Side-chain swaps in a minibinder against a bacterial DUF2971 protein

The target is a bacterial DUF2971 domain-containing protein: MNTPKFLFHYYERDNGPFRNITEHGLEKAESIQGQISKGFNSKRPDNYMDLRFSLEKRIKKQFISKGGKPNRDDPFYFTLGECDWAKSWYENPGVIKIPLTDFRSDHISFTYPDSMVSFQFYDQPKLATYRKNCNGQVFLLSEISDLINVYGLPTEEKSQTHESLKFDKYIEAQVWDHEIINEYKKQSKPNR

The starting design is a 63-residue helical minibinder: VRKILLEMLEFARAIVEIFKPSRLKELLEEVEEVFSKPEVDEDKAYRALKKFLDEFYRHIAGN

Folding the sequences together gives this model.
Amino acid sequence: MNTPKFLFHYYERDNGPFRNITEHGLEKAESIQGQISKGFNSKRPDNYMDLRFSLEKRIKKQFISKGGKPNRDDPFYFTLGECDWAKSWYENPGVIKIPLTDFRSDHISFTYPDSMVSFQFYDQPKLATYRKNCNGQVFLLSEISDLINVYGLPTEEKSQTHESLKFDKYIEAQVWDHEIINEYKKQSKPNR
Amino acid sequence: VRKILLEMLEFARAIVEIFKPSRLKELLEEVEEVFSKPEVDEDKAYRALKKFLDEFYRHIAGN
Repeated sequence: MNTPKFLFHYYERDNGPFRNITEHGLEKAESIQGQISKGFNSKRPDNYMDLRFSLEKRIKKQFISKGGKPNRDDPFYFTLGECDWAKSWYENPGVIKIPLTDFRSDHISFTYPDSMVSFQFYDQPKLATYRKNCNGQVFLLSEISDLINVYGLPTEEKSQTHESLKFDKYIEAQVWDHEIINEYKKQSKPNR
Repeated sequence: VRKILLEMLEFARAIVEIFKPSRLKELLEEVEEVFSKPEVDEDKAYRALKKFLDEFYRHIAGN
């Protein structure tokens, strides 16, 4: 019933939208990570790229097993609905908003919450983010309404009103096709 | 101490176990210091955990 009707992509304006560091393979990704400045003097963990490549393969495999038809090895990441917290990660944020109806259902997968937390901590019932029938699972577009009915929509409003949702800031969508992405990417770069 | 804060602490500990080495360990030490007090200030605990999680998500969610 209360399923958001839009996906949101937040990005650093200076870098442009829809960049997945993994899109050119592990070796290139590690080189890029070594060169990236994030506006903070933070360094990603040494094993981050290995974890992220493994994560994306796990999600893709499960998506295929559920009838997904990815056209890419790597996905583009969105939040289902607005997420001011995700926007705040960027120094000069850009936002791209795409209606869910613009996507083919066999090109889009979802995780609850974000994919890294969901899949890296799927079997740890002591953790604040644990949900037995939720973690470590990919969901299809047809399943999202029921998922939200059971576990709620992780938004700032719901995070403030329910303890188990305080730390789940968004449902993540993974988009495994570039056609609709390329259309919106052109619109977000008026000088290119 | 509220149960959700203890579950967040366990989450923070699990994160540092998997993602190493990083500045997250230093932030976890700050979190652990707040929880080590005889009377845990829950507002301070929440803020320390939020600072930790904000830094964690900047590491993993950035493009």

The binder's first and third helices lie against a hydrophobic target surface that includes M116, V117, F121 and F167. Around it are the target's largely polar K43 to N47 loop, its tryptophans W85 and W89, and a short helix bearing E163. All structures and outcomes here are computed predictions, and none comes from an assay.

The first mutant, R23Q in the second helix, leaves the modelled interaction about the same. Arginine only grazes target N41 and S42, while glutamine rests against K43. The new contact brings no net benefit, so the starting design stays.

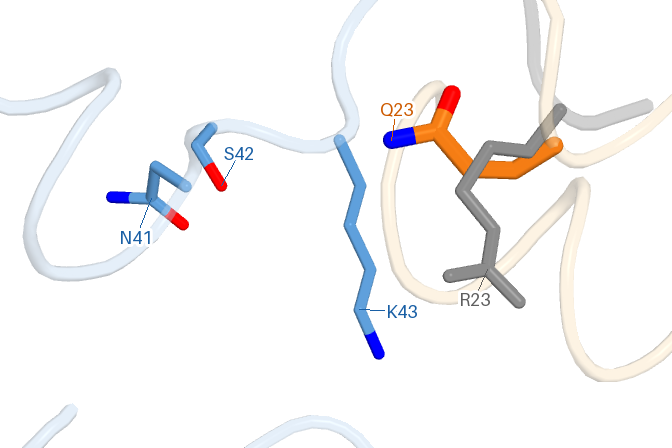
R23Q beside target N41, S42 and K43, with the old side chain gray, the new one orange and target residues blue. Only one of the repeated predictions is pictured each time, with dashes for its possible hydrogen bonds; some don't hold up in repeat predictions, and the text doesn't count them.

I18Y, in the first helix, also makes little difference to the modelled interaction. Tyrosine keeps isoleucine's contacts with target N47, L51 and F121 and adds a hydrogen bond to Q120. The ring seems to fit without being needed.

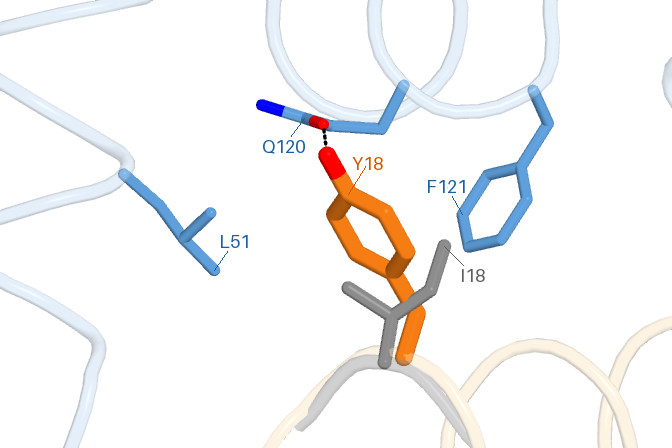
I18Y with target L51, Q120 and F121.

With K20D, in the loop after that helix, the modelled interaction holds level. Lysine merely brushes target P45, D46 and N47, and aspartate makes no lasting contact, so there is probably little to lose.

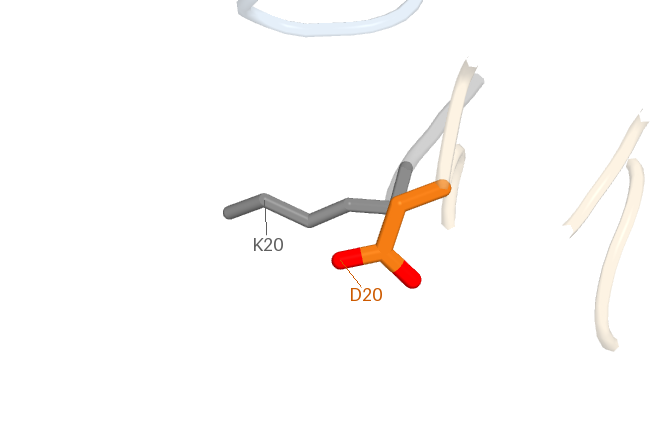
K20D, with no target residue near enough to draw.

H59Q, late in the third helix, makes the modelled interaction much stronger. Both residues hydrogen-bond to the backbone of target K43 and, through their own backbone, to R44, although glutamine no longer packs against R44. Elsewhere, binder M8 and Y46 reach target L165. A flexible amide may suit this loop better than a ring, but the contacts don't explain so large a gain. This becomes the best design so far.

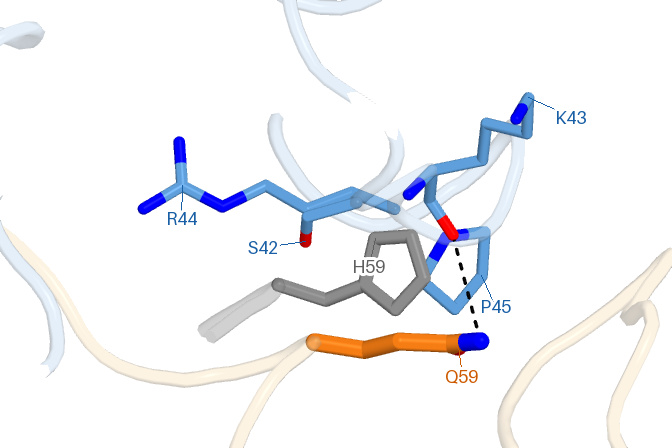
H59Q against target S42, K43, R44 and P45.

Combining I4N, P21H, K50H and N63Q gives a much weaker modelled interaction. The binder's terminal N63 hydrogen-bonds to target Y10, I21, R52 and Y90, and the longer glutamine keeps none of these bonds. Binder H21 shifts toward target K43, binder H50 still meets target F167, and position 4 has little contact either way. The terminus is a plausible culprit, though no swap is tested alone.

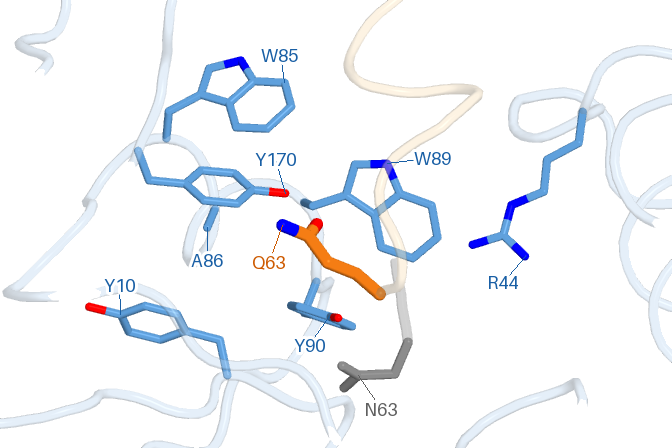
N63Q among target residues including Y10, R44, W89 and Y90.

The modelled interaction weakens with M8Q in the first helix. Methionine lies against target A128, L165 and F167, whereas glutamine keeps only L165, and binder E7 loses its backbone bond to target A128. In this background, a polar amide seems a poor substitute for that hydrophobic packing.

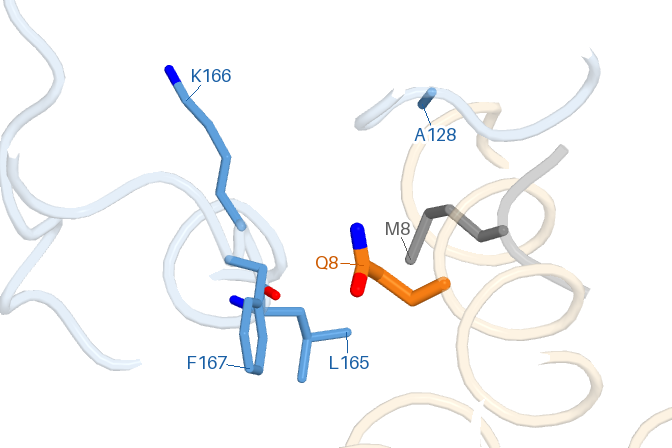
M8Q near target A128, L165 and F167.

Together, R2D, M8Q, P21S and R58K strengthen the modelled interaction. Binder position 2 trades a salt bridge with target E163 for a hydrogen bond to H162. Serine 21 sits against target P45 instead of D46, and lysine 58 adds contact with target S42, while glutamine 8 again keeps only target L165. Since M8Q alone hurts, the other swaps presumably offset or remove its cost. All four carry forward.

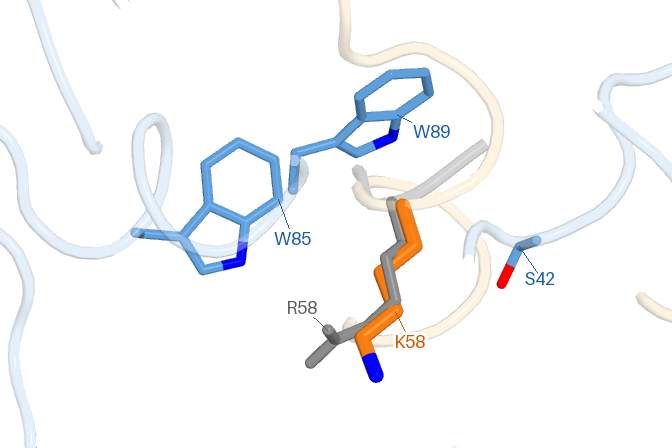
R58K with target S42, W85 and W89.

E42D, in the third helix, has no clear effect on the modelled interaction. The shorter acid nearly loses touch with target H162, suggesting that this contact contributes little.

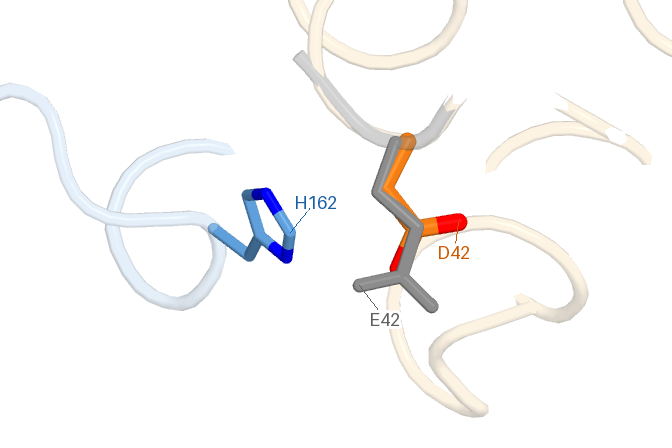
E42D beside target H162.

G62Y, in the binder's tail, weakens the modelled interaction. Glycine's backbone bonds to target R52, while tyrosine loses that bond and only skims target R44 and Y48. Neighbouring binder N63 loses backbone bonds too. Glycine may permit a tail shape that a bulky residue cannot easily adopt.

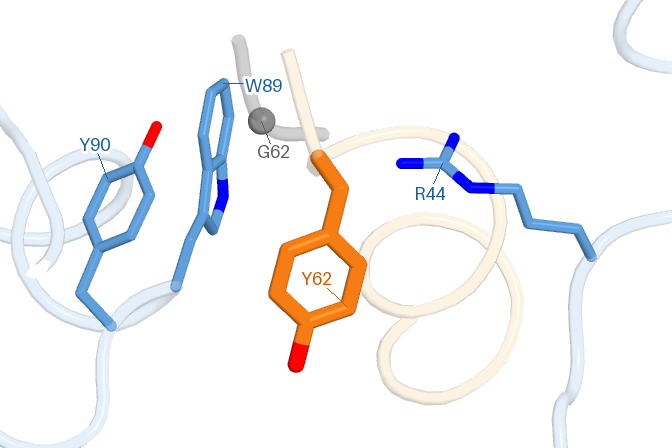
G62Y near target R44, W89 and Y90.

The modelled interaction is essentially unchanged by K20N. In the best design so far, lysine 20 bonds to target D46 and N47 through its backbone, which asparagine does equally well.

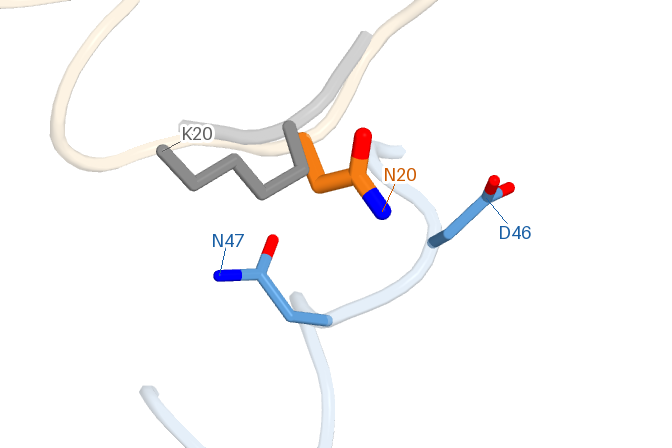
K20N with target D46 and N47.

Restoring methionine with Q8M leaves the modelled interaction about where it is. Contact extends from target L165 to T129 and K166, but the earlier packing against A128 and F167 does not return. Methionine's value apparently depends on its surroundings, and glutamine stays.

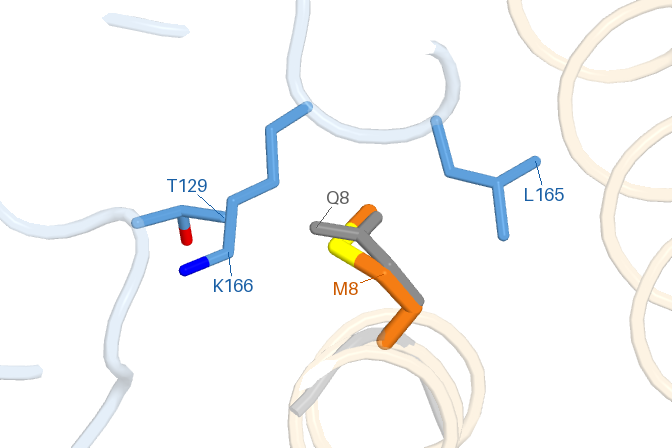
Q8M against target T129, L165 and K166.

K20D, tried in the current background, again hardly moves the modelled interaction. Aspartate brings a like charge near target D46, yet the backbone bonds to D46 and N47 survive. The main chain seems to matter more here than the side chain.

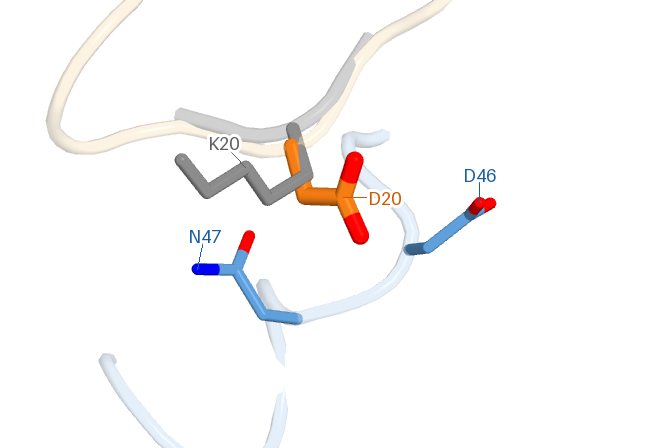
K20D beside target D46 and N47.

For K50R, in the third helix, the modelled interaction is much the same. Lysine scarcely reaches target Q160 and L165, while arginine hydrogen-bonds to S164. Such a bond may do little more than replace one with water.

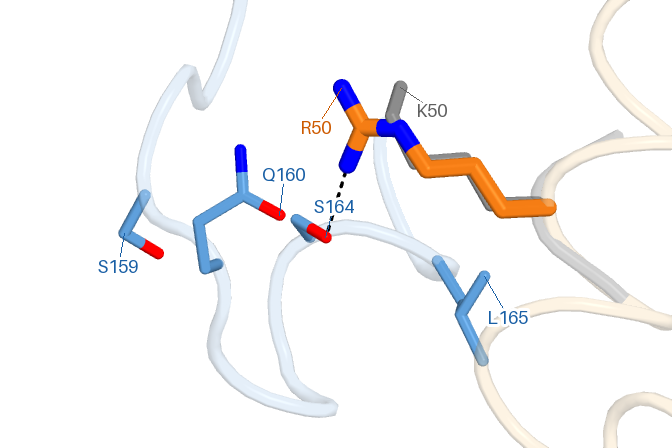
K50R near target Q160, S164 and L165.

Y57G, further along that helix, makes the modelled interaction stronger. Tyrosine packs against target W85, V117 and F167, and glycine gives up nearly all of this. However, binder F11 now reaches target V117, binder F56 meets target F167, and binder D54 bonds to target W85, although the binder's tail loses several bonds. Glycine usually destabilises a helix, but removing the ring may let its neighbours settle closer. This mutant is now the best design so far.

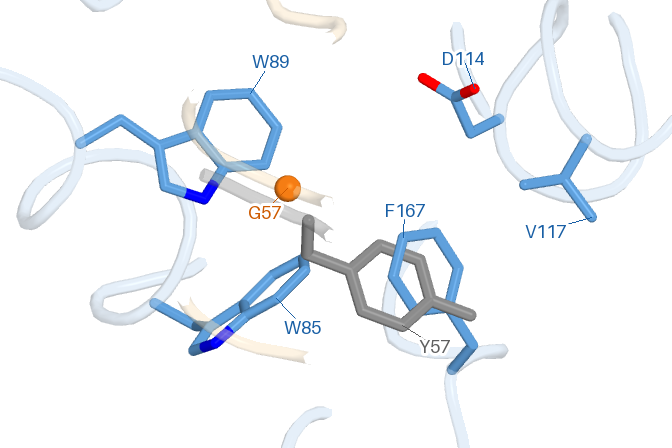
Y57G with target W85, W89, V117 and F167.

With L5H, in the first helix, the modelled interaction becomes much weaker. Both side chains touch target H162, and binder E42 loses its contact there, which hardly accounts for the drop. Polar histidine may disturb packing that leucine provides within the binder.

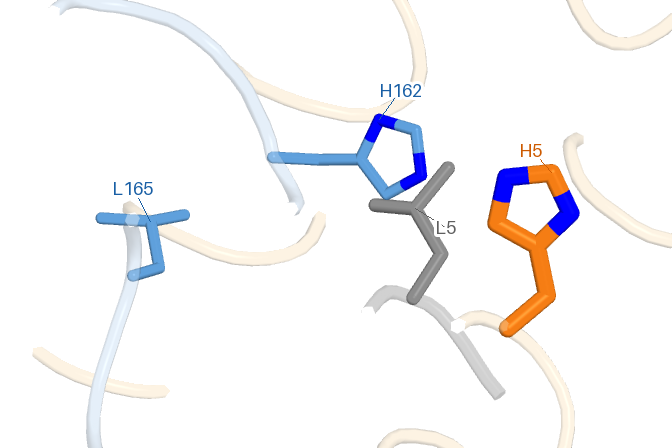
L5H beside target H162 and L165.

A61W, in the tail, gives a weaker modelled interaction. Tryptophan keeps alanine's backbone bonds to target R44 and Y48 and its contact with W89, and adds T79, Y90 and Y170. These extra contacts don't explain the loss, though accommodating so large a ring may strain the tail.

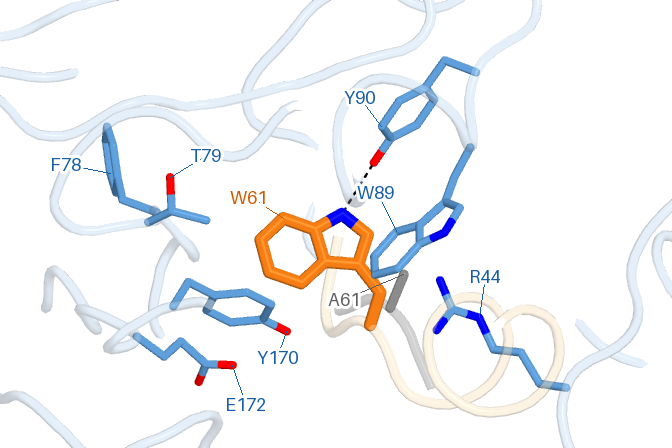
A61W among target residues including T79, W89, Y90 and Y170.

The mutant carrying E10R, S21T, L53Q and E55M also has a weaker modelled interaction. Arginine 10 gains contact with target K126 and L127, and threonine 21 stays on target P45. Glutamine 53 bonds to the backbone of target L165 but puts a polar group where leucine met leucine, while methionine 55 loses glutamate's bond to target S42. Either of those last changes could contribute, but their effects are not separated.

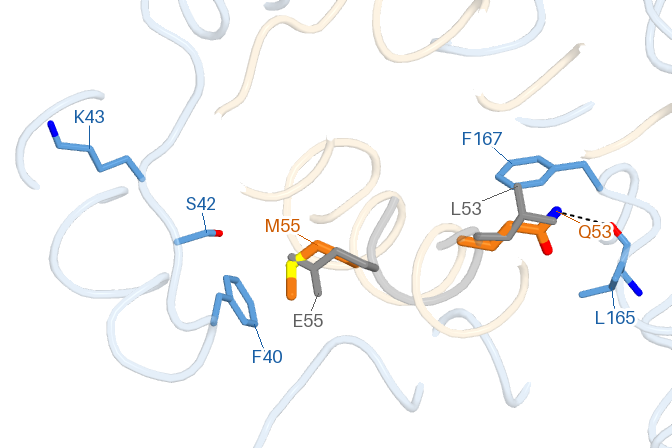
L53Q and E55M with target S42, K43, L165 and F167.

When D2E, F11W, E42V and G57S are combined, the modelled interaction weakens. Binder positions 2 and 42 both let go of target H162. Tryptophan 11 spreads onto target L127 and A128, and serine 57 touches target W85 and F167, while binder D54 loses its bond to W85. Lost polar contacts or crowding could be responsible, and no single swap can be blamed.

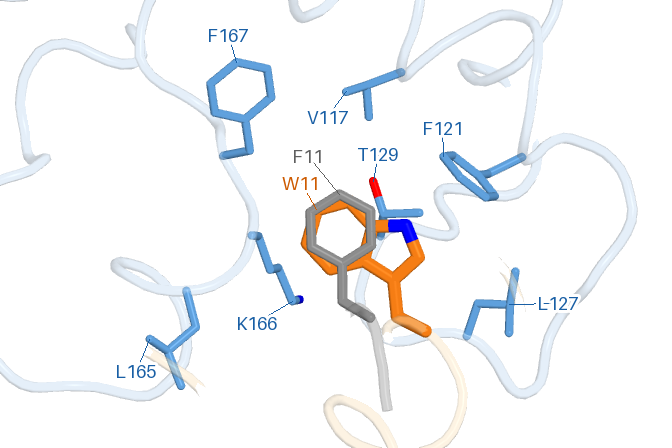
F11W against target V117, F121, L127, T129 and F167.

The best design overall is the Y57G mutant, which also carries R2D, M8Q, P21S, R58K and H59Q. Its interface is predicted with confidence, and its modelled interaction is much stronger than the starting design's.

Its sequence is: VDKILLEQLEFARAIVEIFKSSRLKELLEEVEEVFSKPEVDEDKAYRALKKFLDEFGKQIAGN

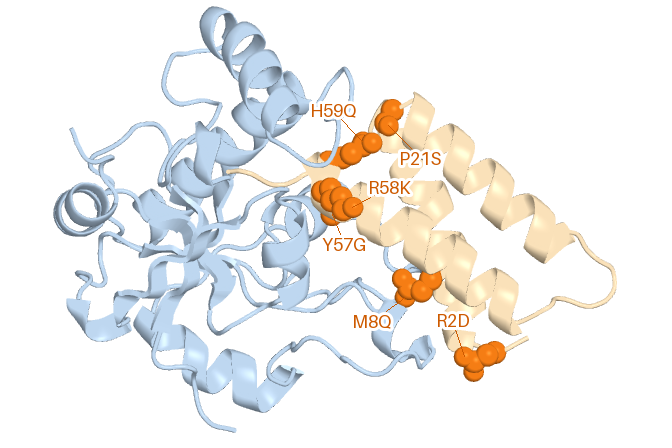
The final complex, with the target pale blue, the binder pale orange and side chains that differ from the start as orange spheres.

For this target, the predictions favor a hydrophobic centre with polar edges. Binder F11, I15, I18, F19, F56 and I60 cover target M116, V117, F121 and F167, while binder Y46, L49 and L53 gather around target L165. The clearest single preferences are glutamine over histidine at binder position 59, beside the target's K43 loop, leucine over histidine at 5, and glycine over tyrosine at 57. Binder D2, S21 and K58 are supported only as a group, and positions 8, 18, 20, 23, 42 and 50 allow some variation, at 8 depending on context.

The predictions also favor keeping the binder's tail small, with alanine at 61 and glycine at 62, so avoid large aromatics there. Extra contact is a poor guide by itself: tryptophan at 61 touches more of the target yet weakens the modelled interaction, while glycine at 57 touches less and strengthens it.